# A nanobody against ferrous iron transport protein A

The surface this nanobody covers has three parts: a set of strands, the helices beside them, and the loops along their edges. It belongs to ferrous iron transport protein A from Bacteroidota.

Target sequence: MDLTALHKGQIAEIKCIKEGCPYEVKQRLLDLGFVAEANIRIQNISPLGDPIAYEIHRTLICLRHDDARYVQIEIKEGNDNE

Starting nanobody: QVQLQESGGGLVQAGDSLRLSCAASGRISSDYFLGWFRQAPGKEREFVAASHSFDHVADSVKGRFTISRNNAKNTVYLQMNSLKPEDTAVYYCVALKAGGAFNLQAPGEYDYWGQGTQVTVSS

In silico complex, binder last:
């Protein structure tokens, strides 16, 4: 599943950046910490649902829905008992 | 194309409140993040707050500082309550056109910077 499926209150692990992501977008995401095994959660959602502020390694990254589609994730079942 | 003019700084006592204003000129739209950084003497620029379709305030000032925005006036405000001597800094208004992915708290992401307004909090 991609990052657009993540809801507030969930924690996910990043798996990879989707094939087909434009090179410059992929490099930017990797530079911002969107790397395999990184944990990600939603910090803030705008009233219109876009952009969303995500927390990765205690860094706040703003990302639009169009770019979030390229981020593959797995929802974690930890203490949240999903 | 975007110019930012801060106002409202000054000298206050610990425990006082101040409200900073920043008027943006040029073609500002609702897709700009408007916000505040500060720089204390001998320190790096520190993220304080930013406003877009949502607001975010740095943990160091959460509960004391509030950001608000008037899109019709292209103006962003920083309400600073319960001021402490460690809040002493030059406060910069900043703007970033939202697009792509970016680190909200990194000064290098922001394209436009005001001249800064001095806030001094005496004990």
């Amino acid at each position: 599943m991609d990052l657009t499926a993540l809801h507030k209150g969930q924690i996910a692990e990043i798996k990879c950046i989707k094939e087909g992501c434009p090179y410059e977008v992929k490099q930017r995401l990797l530079d911002l910490g969107f790397v395999a095994e990184a944990n990600i959660r939603i910090q803030n959602i705008s009233p219109l649902g876009d952009p969303i502020a995500y927390e990765i390694h205690r860094t706040l990254i703003c990302l639009r829905h169009d770019d979030a589609r390229y981020v593959q994730i797995e929802i974690k079942e930890g203490n949240d008992n999903e | 194309q975007v110019q930012l003019q801060e106002s409202g700084g000054g000298l206050v006592q610990a425990g006082d409140s101040l409200r900073l204003s920043c008027a943006a000129s040029g073609r500002i739209s609702s897709d700009y993040f408007l916000g505040w950084f500060r720089q204390a003497p001998g320190k790096e620029r520190e993220f304080v707050a930013a406003s877009h379709s949502f607001d975010h305030v740095a943990d160091s000032v959460k509960g004391r500082f509030t950001i608000s925005r008037n899109n019709a006036k292209n103006t962003v405000y920083l309400q600073m309550n319960s001021l402490k001597p460690e809040d002493t800094a030059v406060y910069y208004c900043v703007a970033l056109k939202a697009g792509g992915a970016f680190n909200l708290q990194a000064p290098g992401e922001y394209d436009y910077w005001g001249q800064g307004t001095q806030v001094t909090v005496s004990s």

Residues are numbered sequentially along each chain, not by an antibody scheme. All structures and binding changes here are computed, and none is measured. Each round mutates the reference, meaning the best design so far, and is judged against it. Mutated residues always belong to the binder.

At the start, the binder's CDR2 loop lies near target Asn44 and Ser46, while CDR3 runs along the target strand from Leu60 to Cys62.

## The strands and neighboring helices

Round 1 puts leucine in place of Phe54, tyrosine in place of Phe102 and arginine in place of Glu109. Phe54 rests on target Asn44, Ser46 and Ala53, Phe102 lies against target Cys62, and Glu109 forms a salt bridge with target Arg28. The modeled complex suggests much looser binding, and no reliable pose emerges. Arginine facing arginine may repel, though any of the three could be responsible.

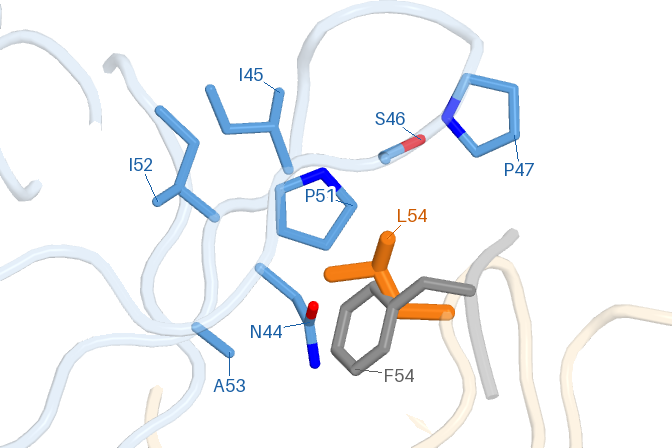
Leucine in place of Phe54 near target Asn44, Ser46 and Ala53, with the old side chain gray, the new one orange and target residues blue. Only one of the repeated predictions is pictured each time, with dashes for its possible hydrogen bonds; the text counts only contacts that most of the models share.

Round 2 tries phenylalanine in place of Ala101, serine in place of Asn103 and methionine in place of Gln105. The old residues meet target Arg28, Ile61 and Leu60, respectively. Incorporating these mutations is predicted to reduce affinity. The binder's placement becomes uncertain, so contacts cannot explain the loss.

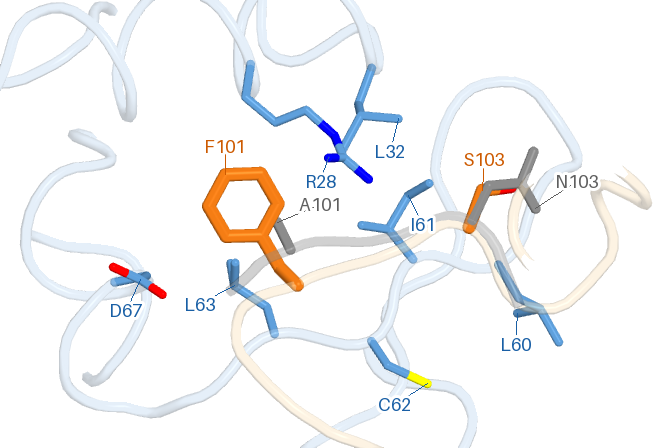
Phenylalanine in place of Ala101 and serine in place of Asn103, near target Arg28 and Ile61.

Round 3 brings asparagine in place of Asp31, glutamate in place of Gly100 and phenylalanine in place of Leu104. Asp31 grazes target Arg64, Gly100 skims target Cys62 to Arg64 and Asp67, and Leu104 sits against target Leu60 and Cys62. With these in place, predicted binding is far weaker. No convincing complex forms, perhaps because Glu100 brings negative charge toward target Asp67.

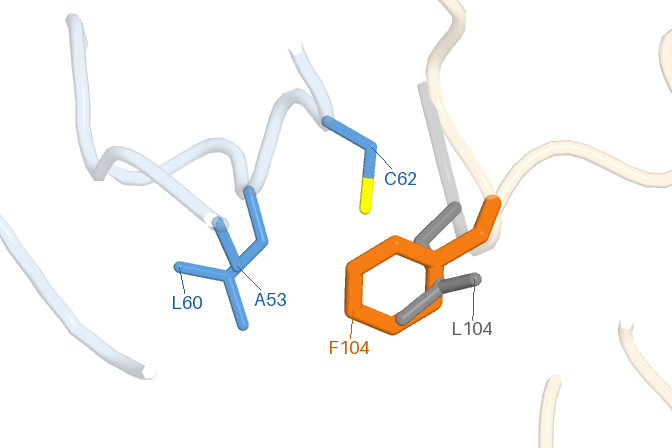
Phenylalanine in place of Leu104, near target Ala53, Leu60 and Cys62.

Round 4 has valine in place of His56, serine in place of Gly100 and arginine in place of Ala101. His56 touches target Leu60, Gly100 makes only glancing contact, and the backbone of Ala101 hydrogen-bonds to target Arg28. With these mutations the complex is expected to be more stable, and this design becomes the reference.

Val56 keeps the contact with target Leu60, and Ser100 gains a backbone hydrogen bond with target Arg64. Arg101 lies along target Val25, Arg28 and Leu32 and forms a salt bridge with target Asp67. Arginine plausibly suits this site because its long stem covers nonpolar surface while its tip reaches the acid. The mutations share the gain, which comes even though binder Asp59 now sits near the like-charged target Glu55.

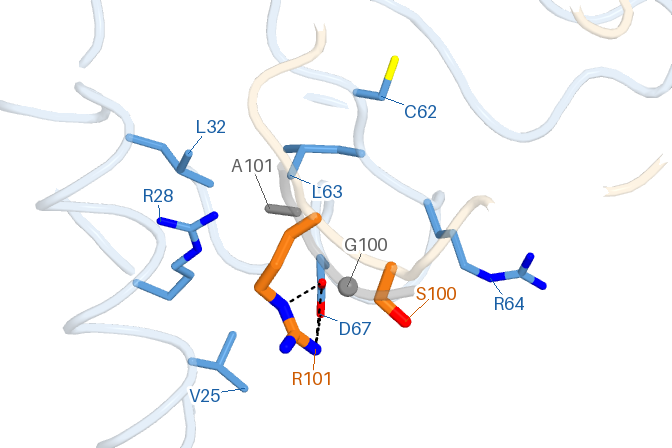
Arginine in place of Ala101 and serine in place of Gly100, near target Val25, Arg28, Arg64 and Asp67.

Round 5 places lysine in place of Ser53, glycine in place of Asp55 and histidine in place of Arg101. Ser53 hydrogen-bonds to target Ser46, Asp55 brushes target Asn44, and Arg101 pairs with target Asp67. My read of the prediction is probably a large loss in affinity. The pose is unresolved, but histidine, being shorter and mostly neutral, is unlikely to keep the salt bridge.

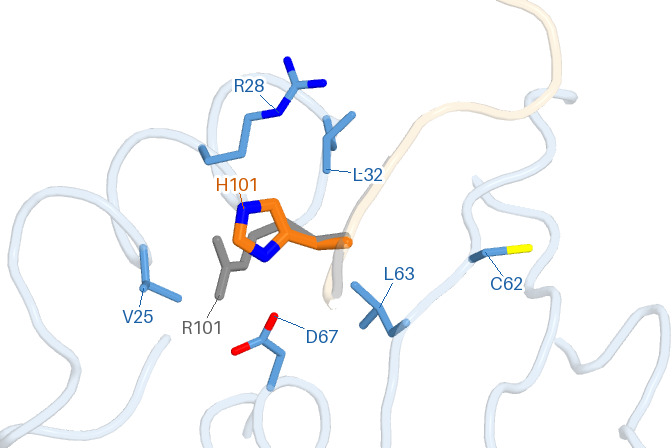
Histidine in place of Arg101, near target Val25, Arg28 and Asp67.

## The strand from Leu60 to Cys62

Round 6 tests threonine in place of Ser53, leucine in place of Phe102 and aspartate in place of Leu104. Ser53 bonds to target Ser46, while Phe102 and Leu104 pair their backbones with target Cys62 and Leu60, as strands do in a sheet. The model suggests that binding loosens greatly, with no trustworthy pose. Burying a charge against target Leu60 is one likely cost.

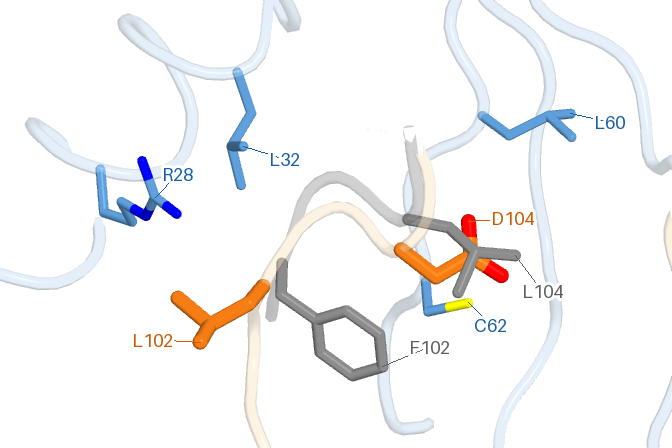
Leucine in place of Phe102 and aspartate in place of Leu104, laid onto the reference pose near target Leu60 and Cys62.

Round 7 uses tryptophan in place of both Phe102 and Leu104, whose side chains share the surface around target Cys62. Incorporating the pair is predicted to reduce affinity sharply. The binder finds no settled position, possibly because two such large rings crowd the backbone pairing.

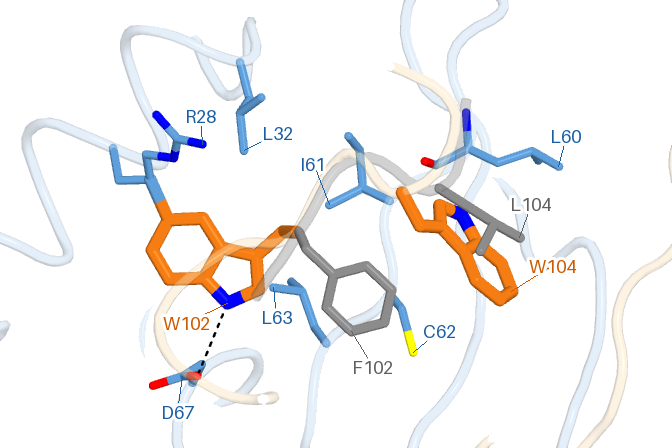
Tryptophan in place of Phe102 and Leu104, near target Leu32, Leu60 and Cys62.

Round 8 puts tyrosine in place of both Ser100 and Arg101, and isoleucine in place of Leu104. The old residues engage target Arg64, Asp67 and Leu60, respectively. With these in place, computed binding is much weaker. The geometry is too uncertain to read, although tyrosine has no positive charge to offer target Asp67.

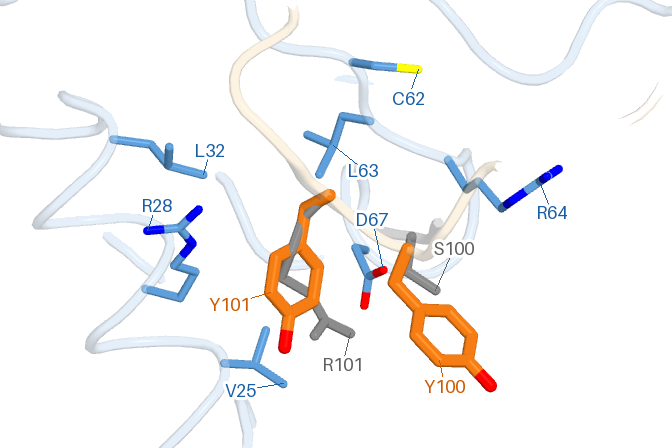
Tyrosine in place of Arg101 and Ser100, near target Arg28, Arg64 and Asp67.

Round 9 tries methionine in place of Phe102, leucine in place of Gln105 and glutamate in place of Gly108. Phe102 lies on target Cys62, Gln105 touches target Thr59 and hydrogen-bonds to the backbone of target Leu60, and Gly108 has no lasting contact. Assuming the binder acquires all three, the complex is predicted to be more stable. This is the new reference.

Met102 keeps the backbone bond to target Cys62 but loses the packing, while binder Phe33 settles against that cysteine. Leu105 covers target Thr59 and Leu60 without the hydrogen bond, and Glu108 makes no steady contact. Binder Ser100 now bonds to target Asp67 as well as the backbone of target Arg64, while Arg101 leaves target Leu32. Nonpolar cover from Leu105 may help, but its effect is not isolated.

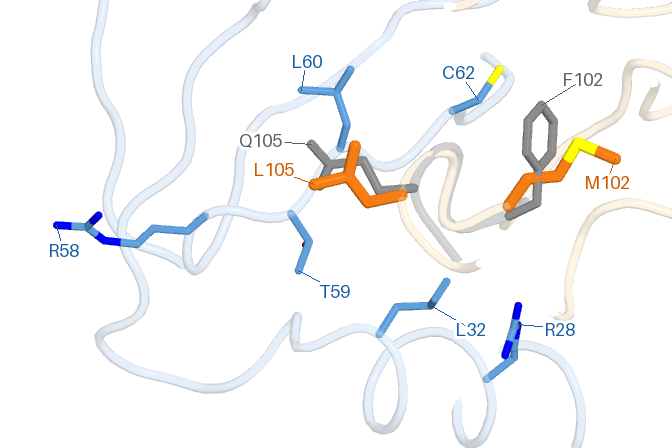
Methionine in place of Phe102 and leucine in place of Gln105, near target Thr59, Leu60 and Cys62.

## The patch around Ser46

Round 10 brings arginine in place of Ser53 and valine in place of Phe54. Ser53 bonds to target Ser46, and Phe54 spreads over target Asn44, Ile45, Ser46, Pro51 and Ala53. I read the prediction as probably a large loss in affinity. No dependable pose remains. Valine may cover too little of the patch, and arginine may not fit where serine does.

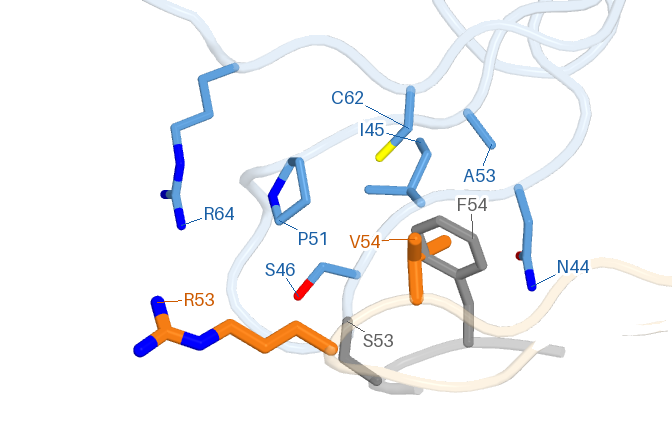
Valine in place of Phe54 and arginine in place of Ser53, near target Asn44, Ser46 and Pro51.

Round 11 has isoleucine in place of Phe54 and glutamine in place of both Asp55 and Ser100. Phe54 covers the same patch, the backbone of Asp55 bonds to target Asn44, and Ser100 links target Arg64 and Asp67. The modeled complex suggests far looser binding. The binder cannot be placed reliably, and losing either the flat ring or the compact serine could account for it.

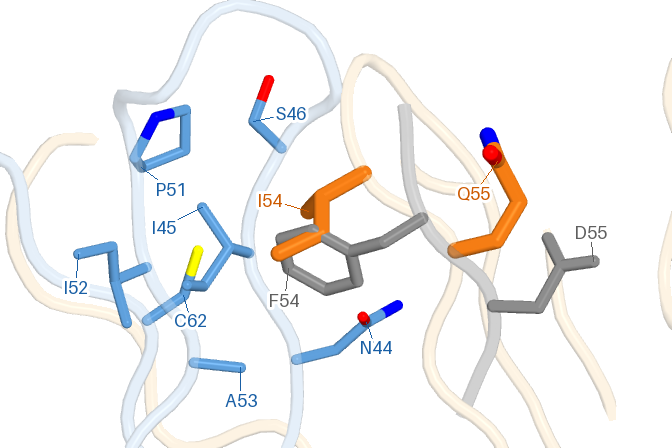
Isoleucine in place of Phe54 and glutamine in place of Asp55, near target Asn44, Ser46 and Ala53.

Round 12 tests isoleucine in place of Ser53, glutamine in place of Phe54 and methionine in place of Leu104. The first two old residues meet around target Ser46, and Leu104 lies on target Leu60 and Cys62. Incorporating these is expected to cut affinity steeply. The pose is again doubtful, plausibly because CDR2 gives up both its serine hydroxyl and its aromatic ring.

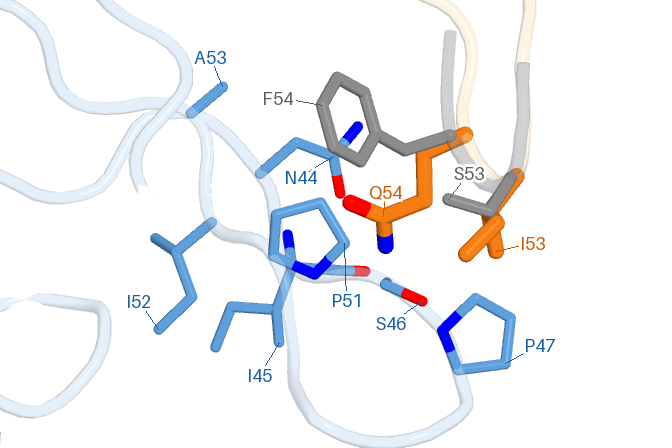
Glutamine in place of Phe54 and isoleucine in place of Ser53, laid onto the reference pose near target Ser46, Pro51 and Ala53.

## Around Cys62, Arg64 and Asp67

Round 13 puts tryptophan in place of Phe33, serine in place of Arg101 and phenylalanine in place of Leu104. Phe33 and Leu104 both touch target Cys62, while Arg101 reaches target Val25, Arg28, Cys62, Leu63 and Asp67. With these in place, predicted binding is weaker.

Ser101 keeps only a backbone bond to target Arg28, and Trp33 hardly reaches target Cys62. Binder Asn103 gains a hydrogen bond to target Thr59, but Ser53 and Ser100 lose theirs to target Ser46 and Arg64. Phe104 preserves the leucine's contacts, so the missing arginine is the likelier cause.

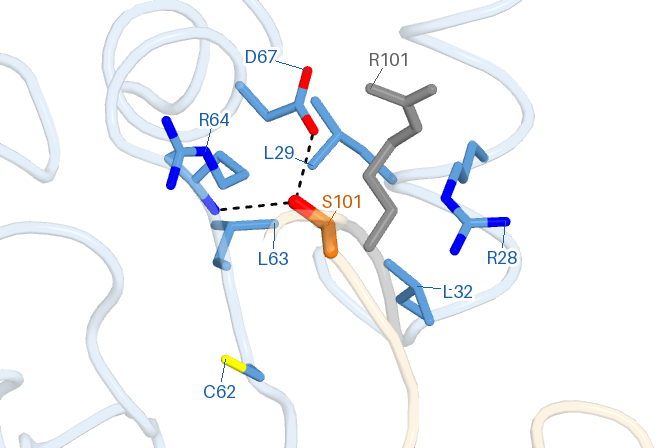
Serine in place of Arg101, near target Arg28, Leu63 and Asp67.

Round 14 uses arginine in place of Ser53, which bonds to target Ser46, and tyrosine in place of Leu104, which lies on target Leu60 and Cys62. With both, the complex is predicted to be far less stable, and its arrangement is unclear. Since a ring can fit at 104, suspicion falls on Arg53 or the tyrosine's hydroxyl.

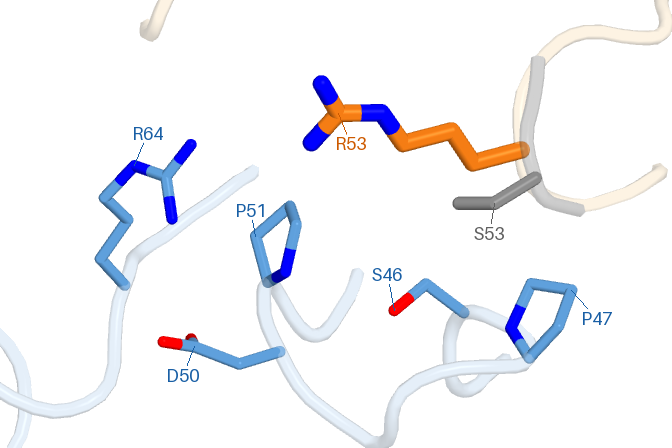
Arginine in place of Ser53, near target Ser46, Pro47 and Pro51.

Round 15 tries tyrosine in place of Lys97, which has no steady target contact, and phenylalanine in place of Met102, which pairs its backbone with target Cys62. My reading of the model is probably a gain in affinity, and this design becomes the reference.

Phe102 restores the packing on target Cys62, which suggests that methionine was merely tolerated in round 9. Tyr97 makes no lasting contact, yet the backbones of binder Ala98 and Gly99 now bond to target Arg64, so it may help shape the loop. Binder Phe54 loses touch with target Ile45. Either mutation could supply the gain.

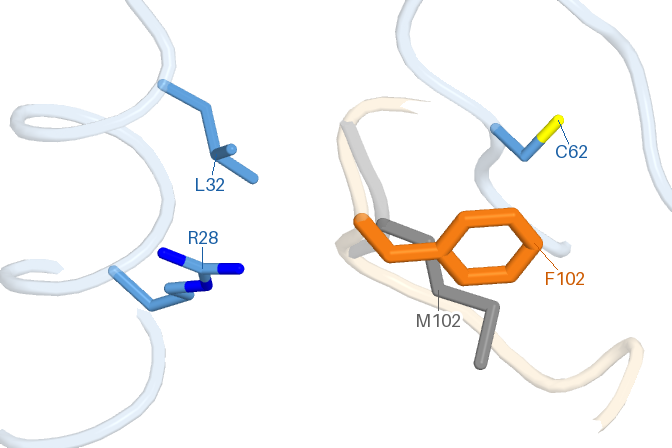
Phenylalanine in place of Met102, near target Arg28, Leu32 and Cys62.

Round 16 brings asparagine in place of Asp55, tyrosine in place of Phe102 and histidine in place of Asn103. The old residues skim target Asn44, cover target Cys62 and touch target Ile61, respectively. The model suggests much looser binding and gives no firm pose. Tyr102 also appears in round 1, hinting that its hydroxyl is unwelcome.

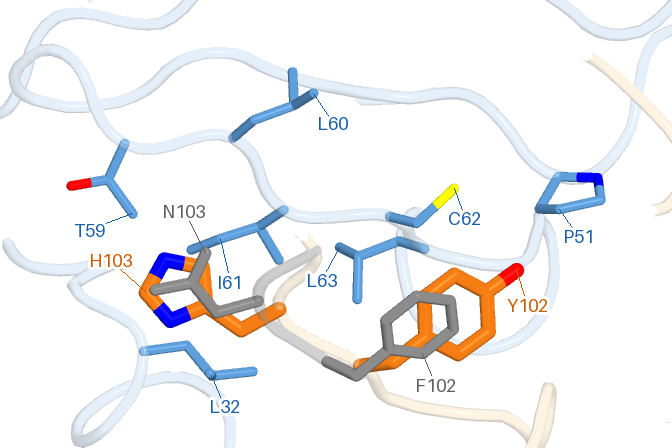
Tyrosine in place of Phe102 and histidine in place of Asn103, near target Leu32, Ile61 and Cys62.

Round 17 has isoleucine in place of Val56, glutamine in place of Arg101 and aspartate in place of Asn103. The old residues contact target Leu60, the helices around Arg28 and Asp67, and Ile61, respectively. Incorporating these is predicted to reduce affinity greatly.

Ile56 adds contact with target Asn44, and Asp103 bonds to target Thr59. Gln101 still touches target Arg28, but offers target Asp67 only a neutral hydrogen bond and leaves target Val25 and Leu63. The new contacts apparently cannot replace arginine's charge and reach.

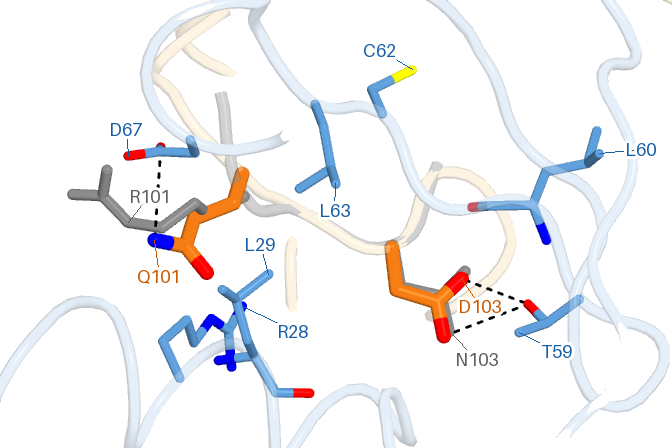
Glutamine in place of Arg101 and aspartate in place of Asn103, near target Arg28, Thr59 and Asp67.

Round 18 tests leucine in place of both Phe54 and Ala98, and threonine in place of Phe102. The rings rest on the target's Ser46 patch and Cys62, and the backbone of Ala98 bonds to target Arg64. With these in place, computed binding is far weaker. No credible pose appears, perhaps because both aromatic contacts go at once.

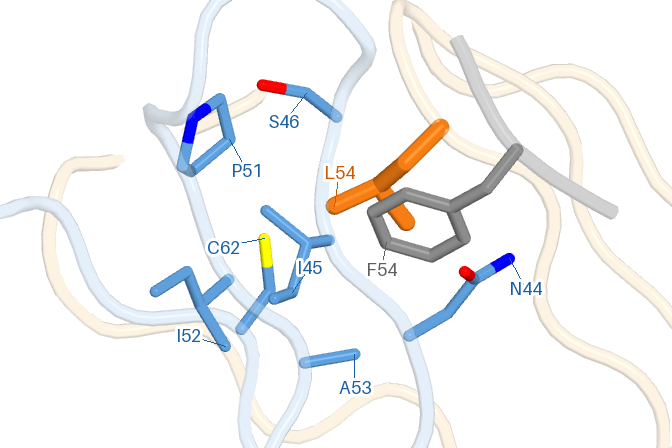
Leucine in place of Phe54, near target Asn44, Ser46 and Ala53.

Round 19 puts arginine in place of Val56, which touches target Leu60, and asparagine in place of Ser100, which bonds to target Arg64 and Asp67. Assuming the binder acquires both, the complex is expected to be much less stable.

Arg56 still meets target Leu60, and binder Phe54 and Leu104 gain some packing. Asn100 keeps a backbone bond with target Arg64 but loses target Asp67. That lost bond, or a charge beside the nonpolar leucine, may explain the drop.

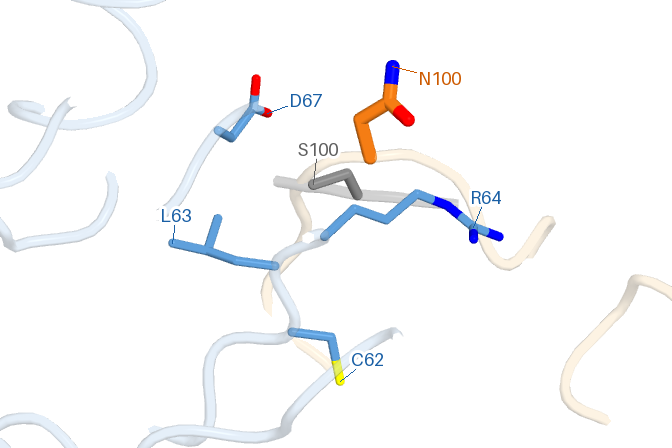
Asparagine in place of Ser100, near target Arg64 and Asp67.

## What this target wants

The best design overall comes from round 15. It carries Val56, Tyr97, Ser100, Arg101, Leu105 and Glu108, with the original Phe102 restored. It is predicted to bind far better than the start, though its modeled interface is only moderately certain.

Final nanobody: QVQLQESGGGLVQAGDSLRLSCAASGRISSDYFLGWFRQAPGKEREFVAASHSFDVVADSVKGRFTISRNNAKNTVYLQMNSLKPEDTAVYYCVALYAGSRFNLLAPEEYDYWGQGTQVTVSS

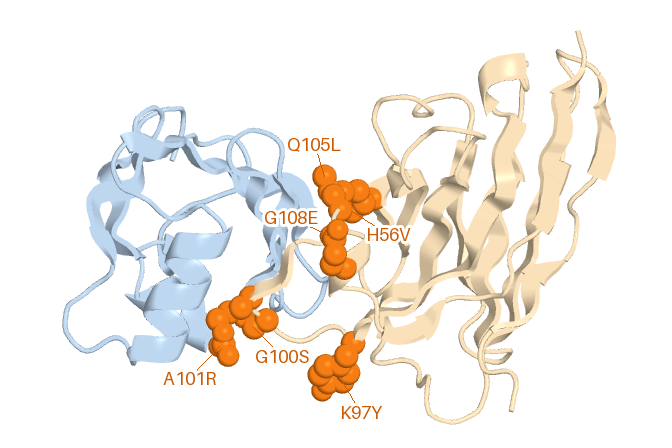
The whole final complex, with the target pale blue, the binder pale orange and side chains that differ from the start as orange spheres.

The predictions favor a CDR3 that pairs its backbone with target Leu60 and Cys62, using phenylalanine at 102 and leucine at 104, with another leucine at 105 over target Thr59 and Leu60. They favor a small hydroxyl side chain at 100 for target Arg64 and Asp67, and arginine at 101 to lie along the helices and pair with Asp67. Binder Glu109 keeps its salt bridge with target Arg28. In CDR2, they favor serine at 53 for target Ser46, phenylalanine at 54 across the adjoining patch, and valine at 56 against target Leu60.

The predictions argue against larger residues at 53 or 100, losing the ring at 54, replacing Arg101, and putting tyrosine or tryptophan at 102. Because every round changes several residues together, each of these preferences remains an inference.